Designing a minibinder for glycine cleavage system H protein

The target was the glycine cleavage system H protein from Planctomycetota.

Target sequence: MSEPLSFMMGQFKAIIPTDRQYCARHMWLQQTEPNVFKVGFTSYSVRLLQDVYFLEWTIDPGTTVKDRQEIGEVESAKAVSSMYTPCAGEILEFNEALLNDPAGINADNYGDGWLYLLKTMEPLLTPEEYVKVLEDGWDETQRTIKGQMN

Starting binder sequence: HHRHFSEGHVEHKRRRKAELDQIFDAFRRNTPNGIDLNDPEDVRRMTAEEALELLRGTPPDWITTVLFPLLQNFDDDLSLEARQILQYHPARV

Structure prediction before any mutation:
Amino acid sequence: MSEPLSFMMGQFKAIIPTDRQYCARHMWLQQTEPNVFKVGFTSYSVRLLQDVYFLEWTIDPGTTVKDRQEIGEVESAKAVSSMYTPCAGEILEFNEALLNDPAGINADNYGDGWLYLLKTMEPLLTPEEYVKVLEDGWDETQRTIKGQMN
Amino acid sequence: HHRHFSEGHVEHKRRRKAELDQIFDAFRRNTPNGIDLNDPEDVRRMTAEEALELLRGTPPDWITTVLFPLLQNFDDDLSLEARQILQYHPARV
């Protein structure tokens, strides 16, 4: 059993599990069948959203999608946003539990809070590659802002 | 019940979108490049100074609502310097 990776967002510790893959737009993908993945928000995104209370999909199951295709909308106490696909593929199924109550995103984003099943052949990031994406942006941002404000 | 729920939810979404559009429109008018925050090509052109202007021009209660779609959906379109500026702010709140 591998220990999860982590990334510090100020005082908040974002856990990055090592049993799945990622995209740079802050979604995780966990393989359930060959080329079929559960997709959900990483803890980075959940930290920004906080209290999700609304989720809507604008396409049907069985839809072929492009990279960064708008497929729905999420709303939380902190944000309103369209949702876009992490890569090209086919949406097989939406998580019905979240359509009734999206609180699973807040409570268990890596488990029962999964959003949809995606069939895809596109390359994905390893957990280590995703943590590096987070670290590069975060650490450099702190130094850049301090330099500009001096 | 369905009718009541649907009407209230639709009005809430409409109001939230209108407020966000007003913030985005003000940003577009006040930047040299006229950046449309919904357009990836415009987001790629956003400079560090324009990213700072977005933060300055966004009411505190709306900061996360403005930044989340950029960071969630267009993070890889942002220039590194703009991304670093915008990512820093959500971590502070």

All structures and binding effects described here were computed with a model, and none were measured.

The first mutant changed binder Asn73 to Trp. The asparagine had hydrogen-bonded to target Ser81 and the Ser82 backbone and rested against Tyr84, while its own backbone bonded to Arg68. The substitution was predicted to weaken binding greatly, so the starting design remained the baseline. The model could not place the mutant reliably, probably because a bulky indole was a poor replacement for a small amide with several polar partners.

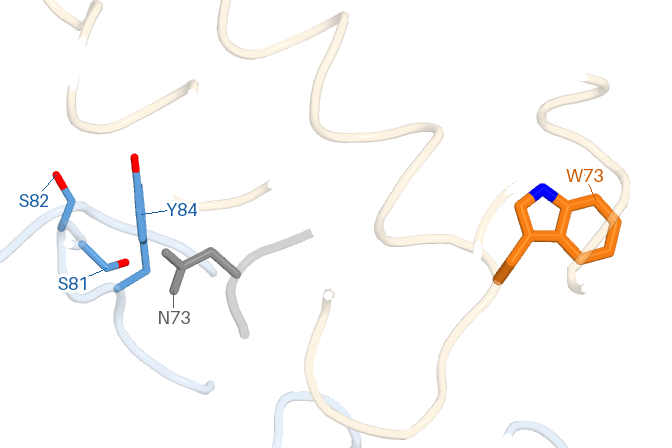
Binder Asn73 to Trp, with the old side chain in gray, the new one in orange, and target Ser81, Ser82 and Tyr84 in blue. These views use one predicted model apiece and draw its polar contacts as dashes; only those that persist from model to model count as bonds in the text.

Next came binder Phe68 to Tyr, Gln72 to Phe and Asp77 to Leu. Phe68 had sat against a target patch around Leu48 and Leu49, Gln72 had hydrogen-bonded to Ser45 and the Arg25 backbone, and Asp77 had formed a salt bridge with Arg68. The modelled interaction got much weaker, with no dependable binding geometry. A hydroxyl among leucines, lost hydrogen bonds or the missing charge pair could each have contributed.

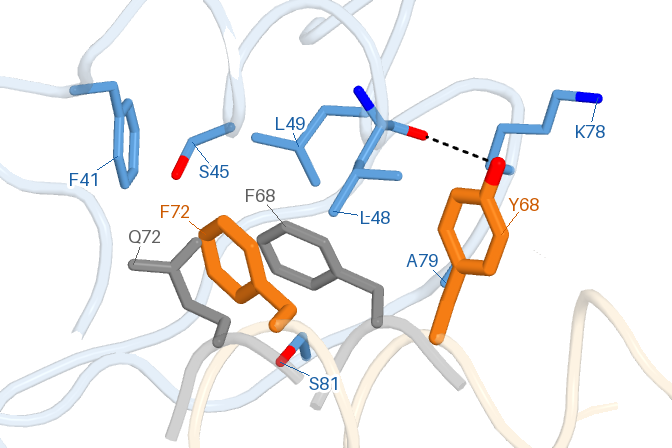
Binder Phe68 to Tyr and Gln72 to Phe, with target Phe41, Ser45, Leu48 and Leu49.

Binder Leu20 to Arg was paired with Phe74 to Tyr. The leucine had grazed target Val80, and the phenylalanine had leaned on target Arg68. Predicted binding fell sharply, and the complex became uncertain. A charge beside the nonpolar valine may have been costly, although the tyrosine's effect could not be separated out.

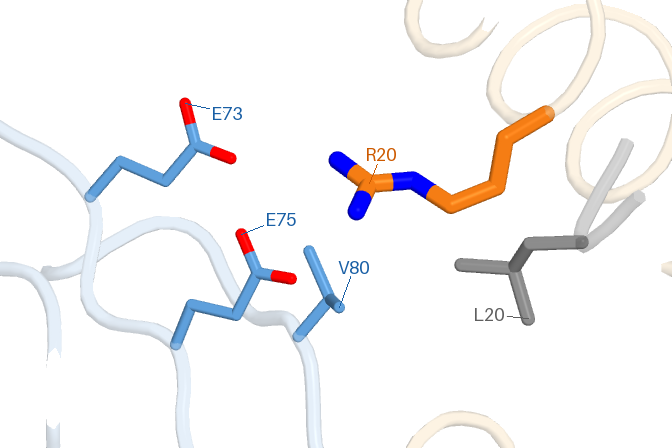
Binder Leu20 to Arg, with target Glu73, Glu75 and Val80.

Another mutant combined binder Gln72 to Ile, Phe74 to Ile and Arg83 to Ala. On the target, Gln72 had bonded to Arg25 and Ser45, Phe74 had contacted Arg68, and Arg83 had skimmed Val133, Asp136 and Gly137. Together these were predicted to weaken binding severely. No trustworthy contacts emerged, but one possible cost was removing the aromatic face, which can interact favorably with arginine.

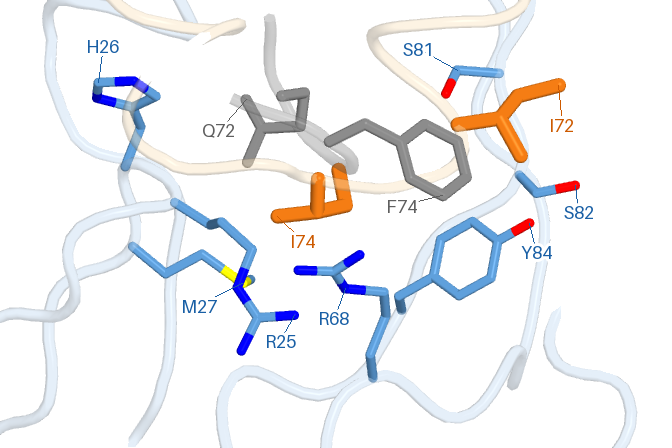
Binder Gln72 to Ile and Phe74 to Ile, with target Arg25, His26, Arg68 and Tyr84.

Binder Leu71 to Met came with Phe74 to Asn. Leu71 had made marginal contact with target His26, Tyr44 and Leu48, while Phe74 lay against Arg68. The modelled interaction was far weaker, and the binder's placement was unresolved. This again suggested a role for phenylalanine at position 74, though it had never been changed alone.

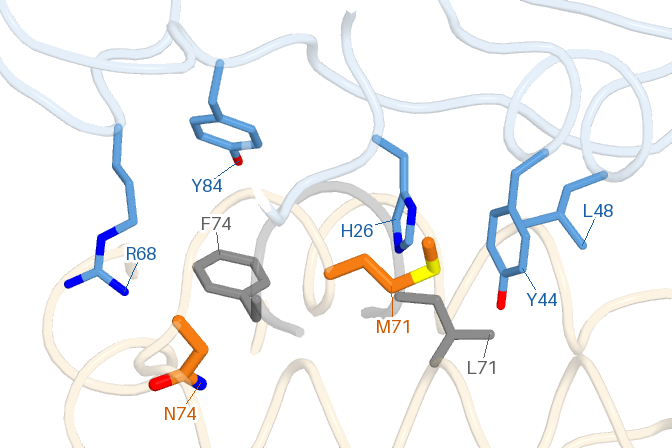
Binder Leu71 to Met and Phe74 to Asn, with target His26, Tyr44, Leu48 and Arg68.

The next pair was binder Leu52 to Pro and Glu81 to Asp, at positions that had only brushed target Gln148 and Thr144, respectively. A large loss of binding was predicted, with no convincing complex. Such faint contacts did not explain it. Proline lacks the backbone hydrogen that helices rely on, so it may have disrupted the binder's third helix.

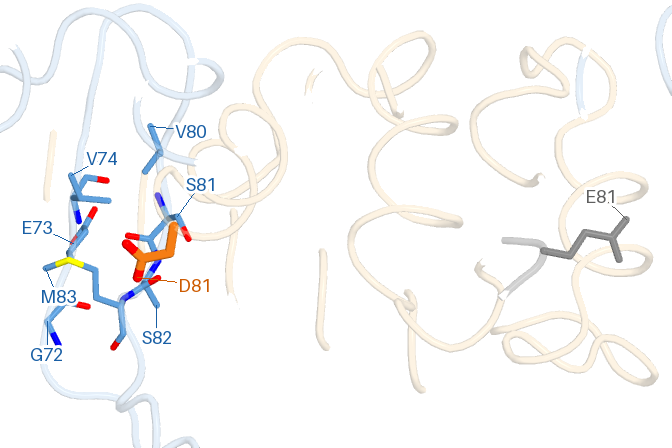
Binder Glu81 to Asp, shown with target Glu73, Val80, Ser81 and Ser82.

In the binder's first helix, Lys13 was changed to His. The lysine had touched target Phe54 and formed salt bridges with Glu56 and Glu73. This substitution was predicted to strengthen binding greatly, and the mutant became the baseline. His13 kept the Phe54 contact and both nestled against and hydrogen-bonded to Glu73 and Glu75. Elsewhere, binder Phe5 gained a contact with target Pro102, while binder His9 left Phe54. A compact polar ring apparently suited this strand surface better than a flexible charged chain, even at the expense of salt bridges.

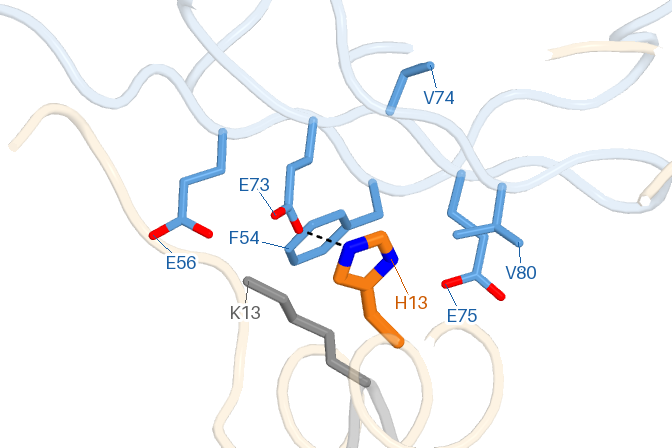
Binder Lys13 to His, with target Phe54, Glu56, Glu73 and Glu75.

On that baseline came binder Phe5 to Arg, Asn73 to Phe and Arg92 to Tyr. Phe5 had rested on target Phe54, Leu55 and Pro102, Asn73 had bonded to Ser81 and Ser82, and Arg92 had just reached Asn150. The modelled interaction weakened dramatically, and the binder shifted. Arg5 paired with target Asp101, and Tyr92 settled around Leu48. Phe73 still contacted Arg68 and Tyr84 but lost the serine hydrogen bonds. The new contacts seemingly could not make up for those bonds and the lost nonpolar packing.

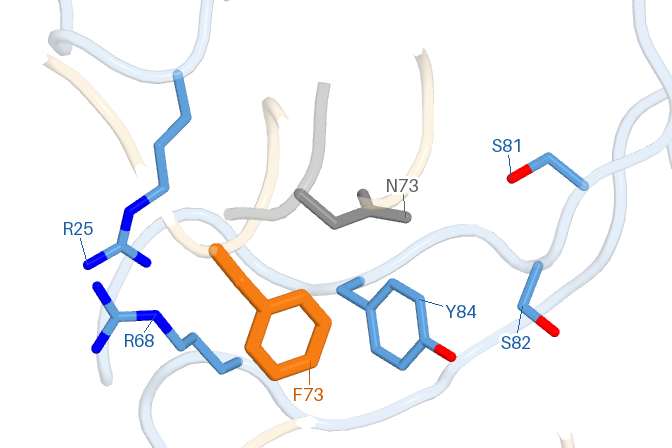
Binder Asn73 to Phe, with target Arg68, Ser81, Ser82 and Tyr84.

Binder Phe68 to Asp was tested with Val93 to Gln. Phe68 had covered target Ser45, Leu48, Leu49, Ala79 and Ser81, whereas Val93 hardly met Arg47. Binding was predicted to be much weaker, and no reliable arrangement was found. Putting a carboxylate against the leucines seemed the likelier cause, since burying an unpaired charge is expensive.

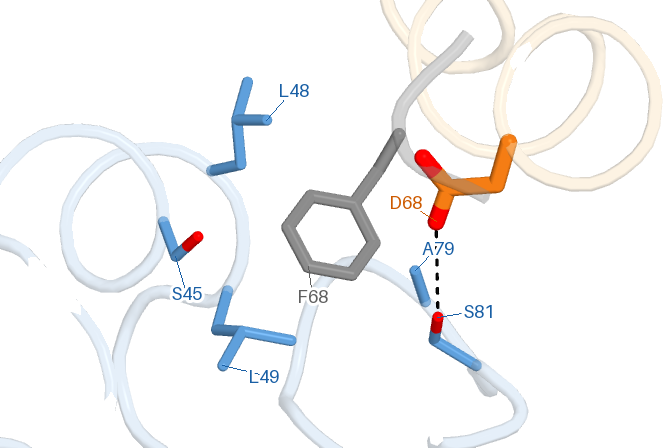
Binder Phe68 to Asp, with target Ser45, Leu48, Leu49, Ala79 and Ser81.

Ile85 to Ser and Leu86 to Lys altered neighbors in the binder's fifth helix, neither of which had consistently touched the target. Predicted binding dropped steeply, leaving the binder's position in doubt. Direct contacts offered no explanation, but these nonpolar residues may have supported the binder's own fold.

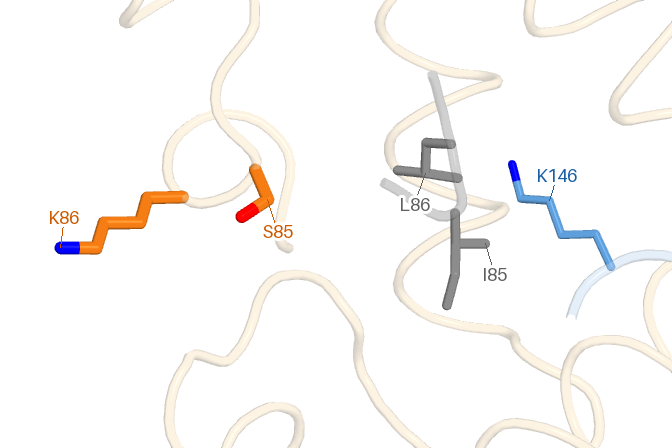
Binder Ile85 to Ser and Leu86 to Lys, with target Lys146.

The following mutant carried binder Leu55 to Met, Gln84 to Lys and His89 to Ile. Leu55 had contacted target Met149, and Gln84 had bonded to the Asp136 backbone while touching Gly137 and Asp139. His89 had no regular partner. The modelled interaction became far weaker. Without a credible complex, lost contacts could not be distinguished from disturbed packing within the binder.

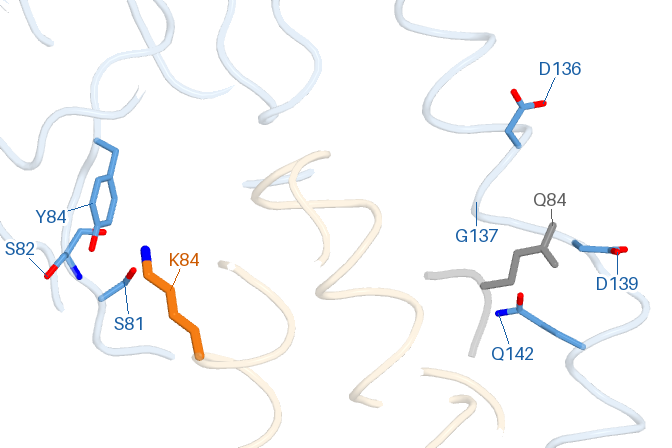
Binder Gln84 to Lys, with target Asp136, Gly137 and Asp139.

Thr65 to Ser, Pro69 to His and Gln72 to Val were made together in the binder's fourth helix. Thr65 had hydrogen-bonded to the target's Lys78 backbone, Pro69 had rested on Ser81, and Gln72 had touched Phe41 and bonded to Arg25 and Ser45. The combination was predicted to strengthen binding and was carried forward as the baseline.

Ser65 now bonded to the target's Val80 backbone, His69 lightly touched Tyr84, and Val72 fitted against His26, Tyr44 and Ser45. Binder Lys17 and Trp62 also gained contacts, while His13 lost some packing. Valine may have fitted its site more snugly, or removing proline may have relaxed the helix. No single substitution could be credited, and the earlier mutant containing Ile72 cautioned against assuming that any nonpolar residue would serve.

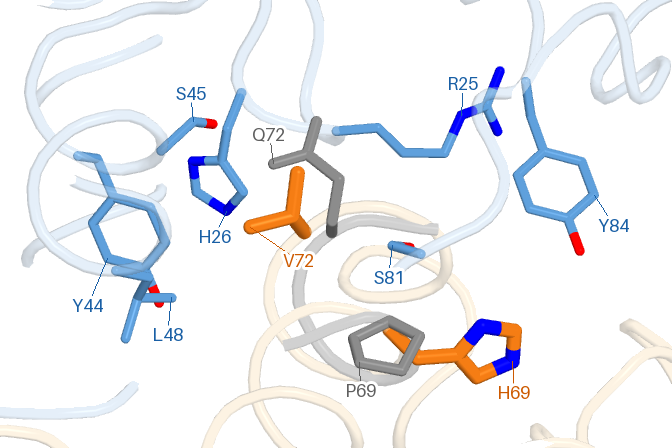
Binder Gln72 to Val and Pro69 to His, with target His26, Tyr44, Ser45 and Tyr84.

Binder His69 to Met and Gln84 to Met replaced residues that, in this baseline, only grazed target Tyr84 and Thr141, respectively. The modelled interaction got weaker. Yet Met69 lay against Tyr84, and Met84 reached Thr141, Thr144 and Ile145. The added contacts did not account for the decline, though partly exposed positions might have been better served by polar side chains.

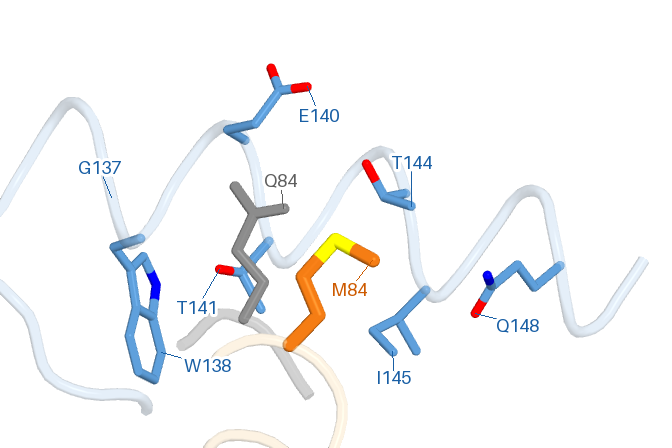
Binder Gln84 to Met, with target Thr141, Thr144 and Ile145.

Binder Gln84, with its faint contact to target Thr141, was then changed to Arg alone. Predicted binding was essentially unchanged, and the baseline kept glutamine. Arg84 found no lasting partner despite the acidic residues along that stretch of the target, which probably explained why the charge added nothing.

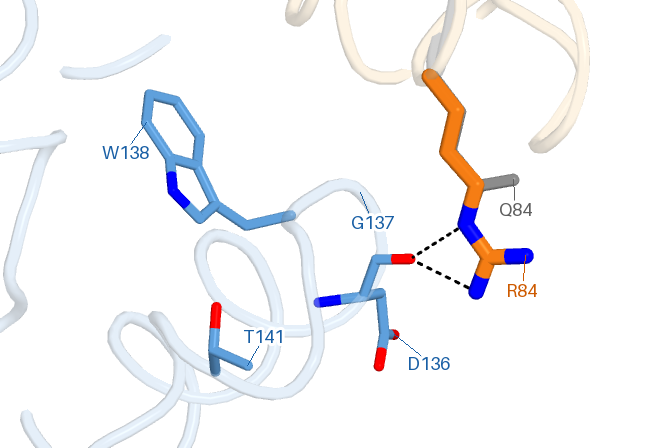
Binder Gln84 to Arg, with target Asp136, Gly137, Trp138 and Thr141.

Binder His12 to Phe altered a residue at the fringe of target Tyr53 and Glu75. The modelled interaction stayed about the same, so the substitution was not kept. Phe12 touched the same pair just as lightly, suggesting that neither ring contributed much there.

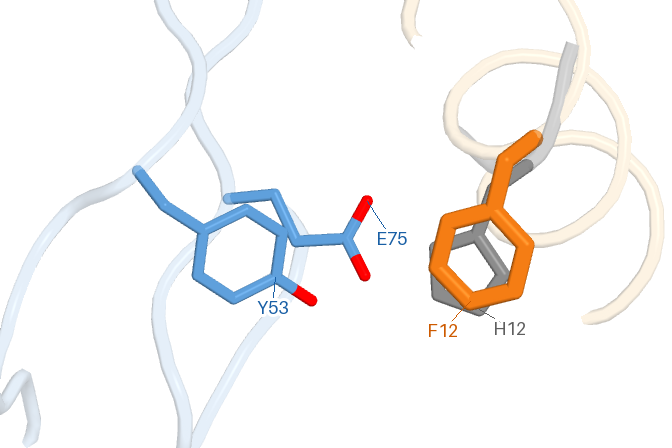
Binder His12 to Phe, with target Tyr53 and Glu75.

Binder Asp75 to Tyr was combined with Pro90 to Ala. The aspartate had touched and hydrogen-bonded to target His26, while the proline had no persistent contact in this baseline. The pair was predicted to strengthen binding, and both joined the baseline. Tyr75 spanned target His26 and Val133, and Ala90 brushed Arg47 and Leu48. Nearby, binder Gln87 bonded to target Tyr44, Ala91 met Trp138, and the Val93 backbone bonded to Arg47. The gain could have come from the broader ring, from a fifth helix that settled better without proline, or from both.

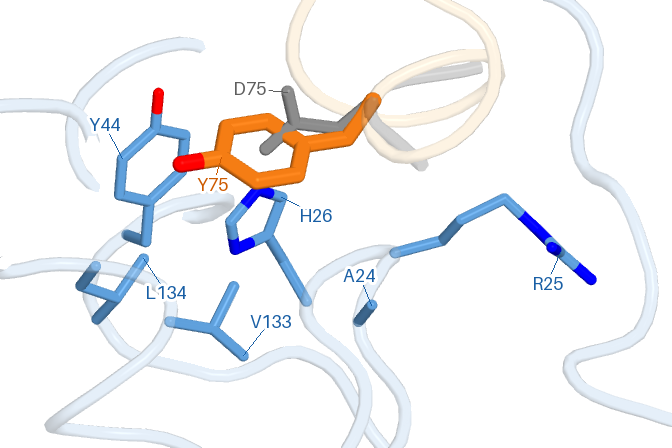
Binder Asp75 to Tyr, with target His26, Tyr44 and Val133.

A further mutant had binder His4 to Met, Pro40 to Trp and Tyr75 to Thr. His4 had contacted target Leu99, Pro40 had touched Arg68, and Tyr75 had lain against His26 and Val133. Predicted binding held roughly level, and the baseline was retained. Met4 added target Asn100, Trp40 stayed on Arg68, and Thr75 hydrogen-bonded to His26 and the Ala24 backbone. Binder Asn73 and Phe74 lost their Arg68 contacts, however, so gains and losses may have cancelled.

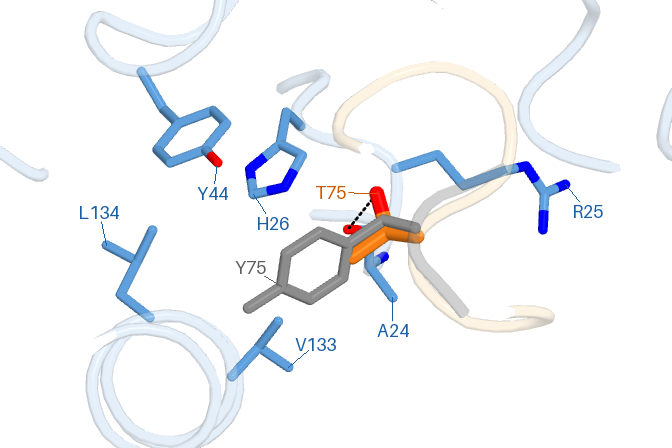
Binder Tyr75 to Thr, with target Ala24, Arg25, His26 and Val133.

The best design overall therefore carried Lys13 to His, Thr65 to Ser, Pro69 to His, Gln72 to Val, Asp75 to Tyr and Pro90 to Ala. It was predicted to bind much more strongly than the start, with a confidently modelled interface.

Final binder sequence: HHRHFSEGHVEHHRRRKAELDQIFDAFRRNTPNGIDLNDPEDVRRMTAEEALELLRGTPPDWITSVLFHLLVNFYDDLSLEARQILQYHAARV

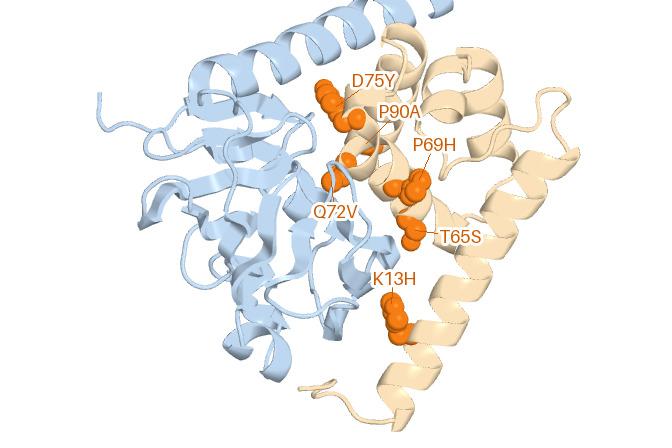
The final complex, with the target in pale blue, the binder in pale orange and side chains that differ from the start as orange spheres.

For this target, the predictions favored an interface centered on the binder's fourth helix. That meant a nonpolar ring at position 68 against target Leu48 and Leu49, and a small amide at 73 for Ser81 and Ser82. Binder Phe74 and the acidic Asp76 and Asp77 surrounded target Arg68. On the first helix, the clearest single preference was histidine over lysine at 13, facing target Phe54, Glu73 and Glu75, with binder Phe5 covering nonpolar surface nearby.

Other predicted preferences came in groups: binder Ser65 and His69 with a compact Val72, and Tyr75 with Ala90. Position 75 contacted target His26 with every side chain tried, while Phe12 and Arg84 offered no advantage. The predictions argued against bulky aromatics at 73. Less directly, because the substitutions came in combinations, they also disfavored charge at 20 or 68, replacing Phe74, proline at 52, and polar residues at 85 and 86. Extra contacts alone did not reliably strengthen the modelled interaction.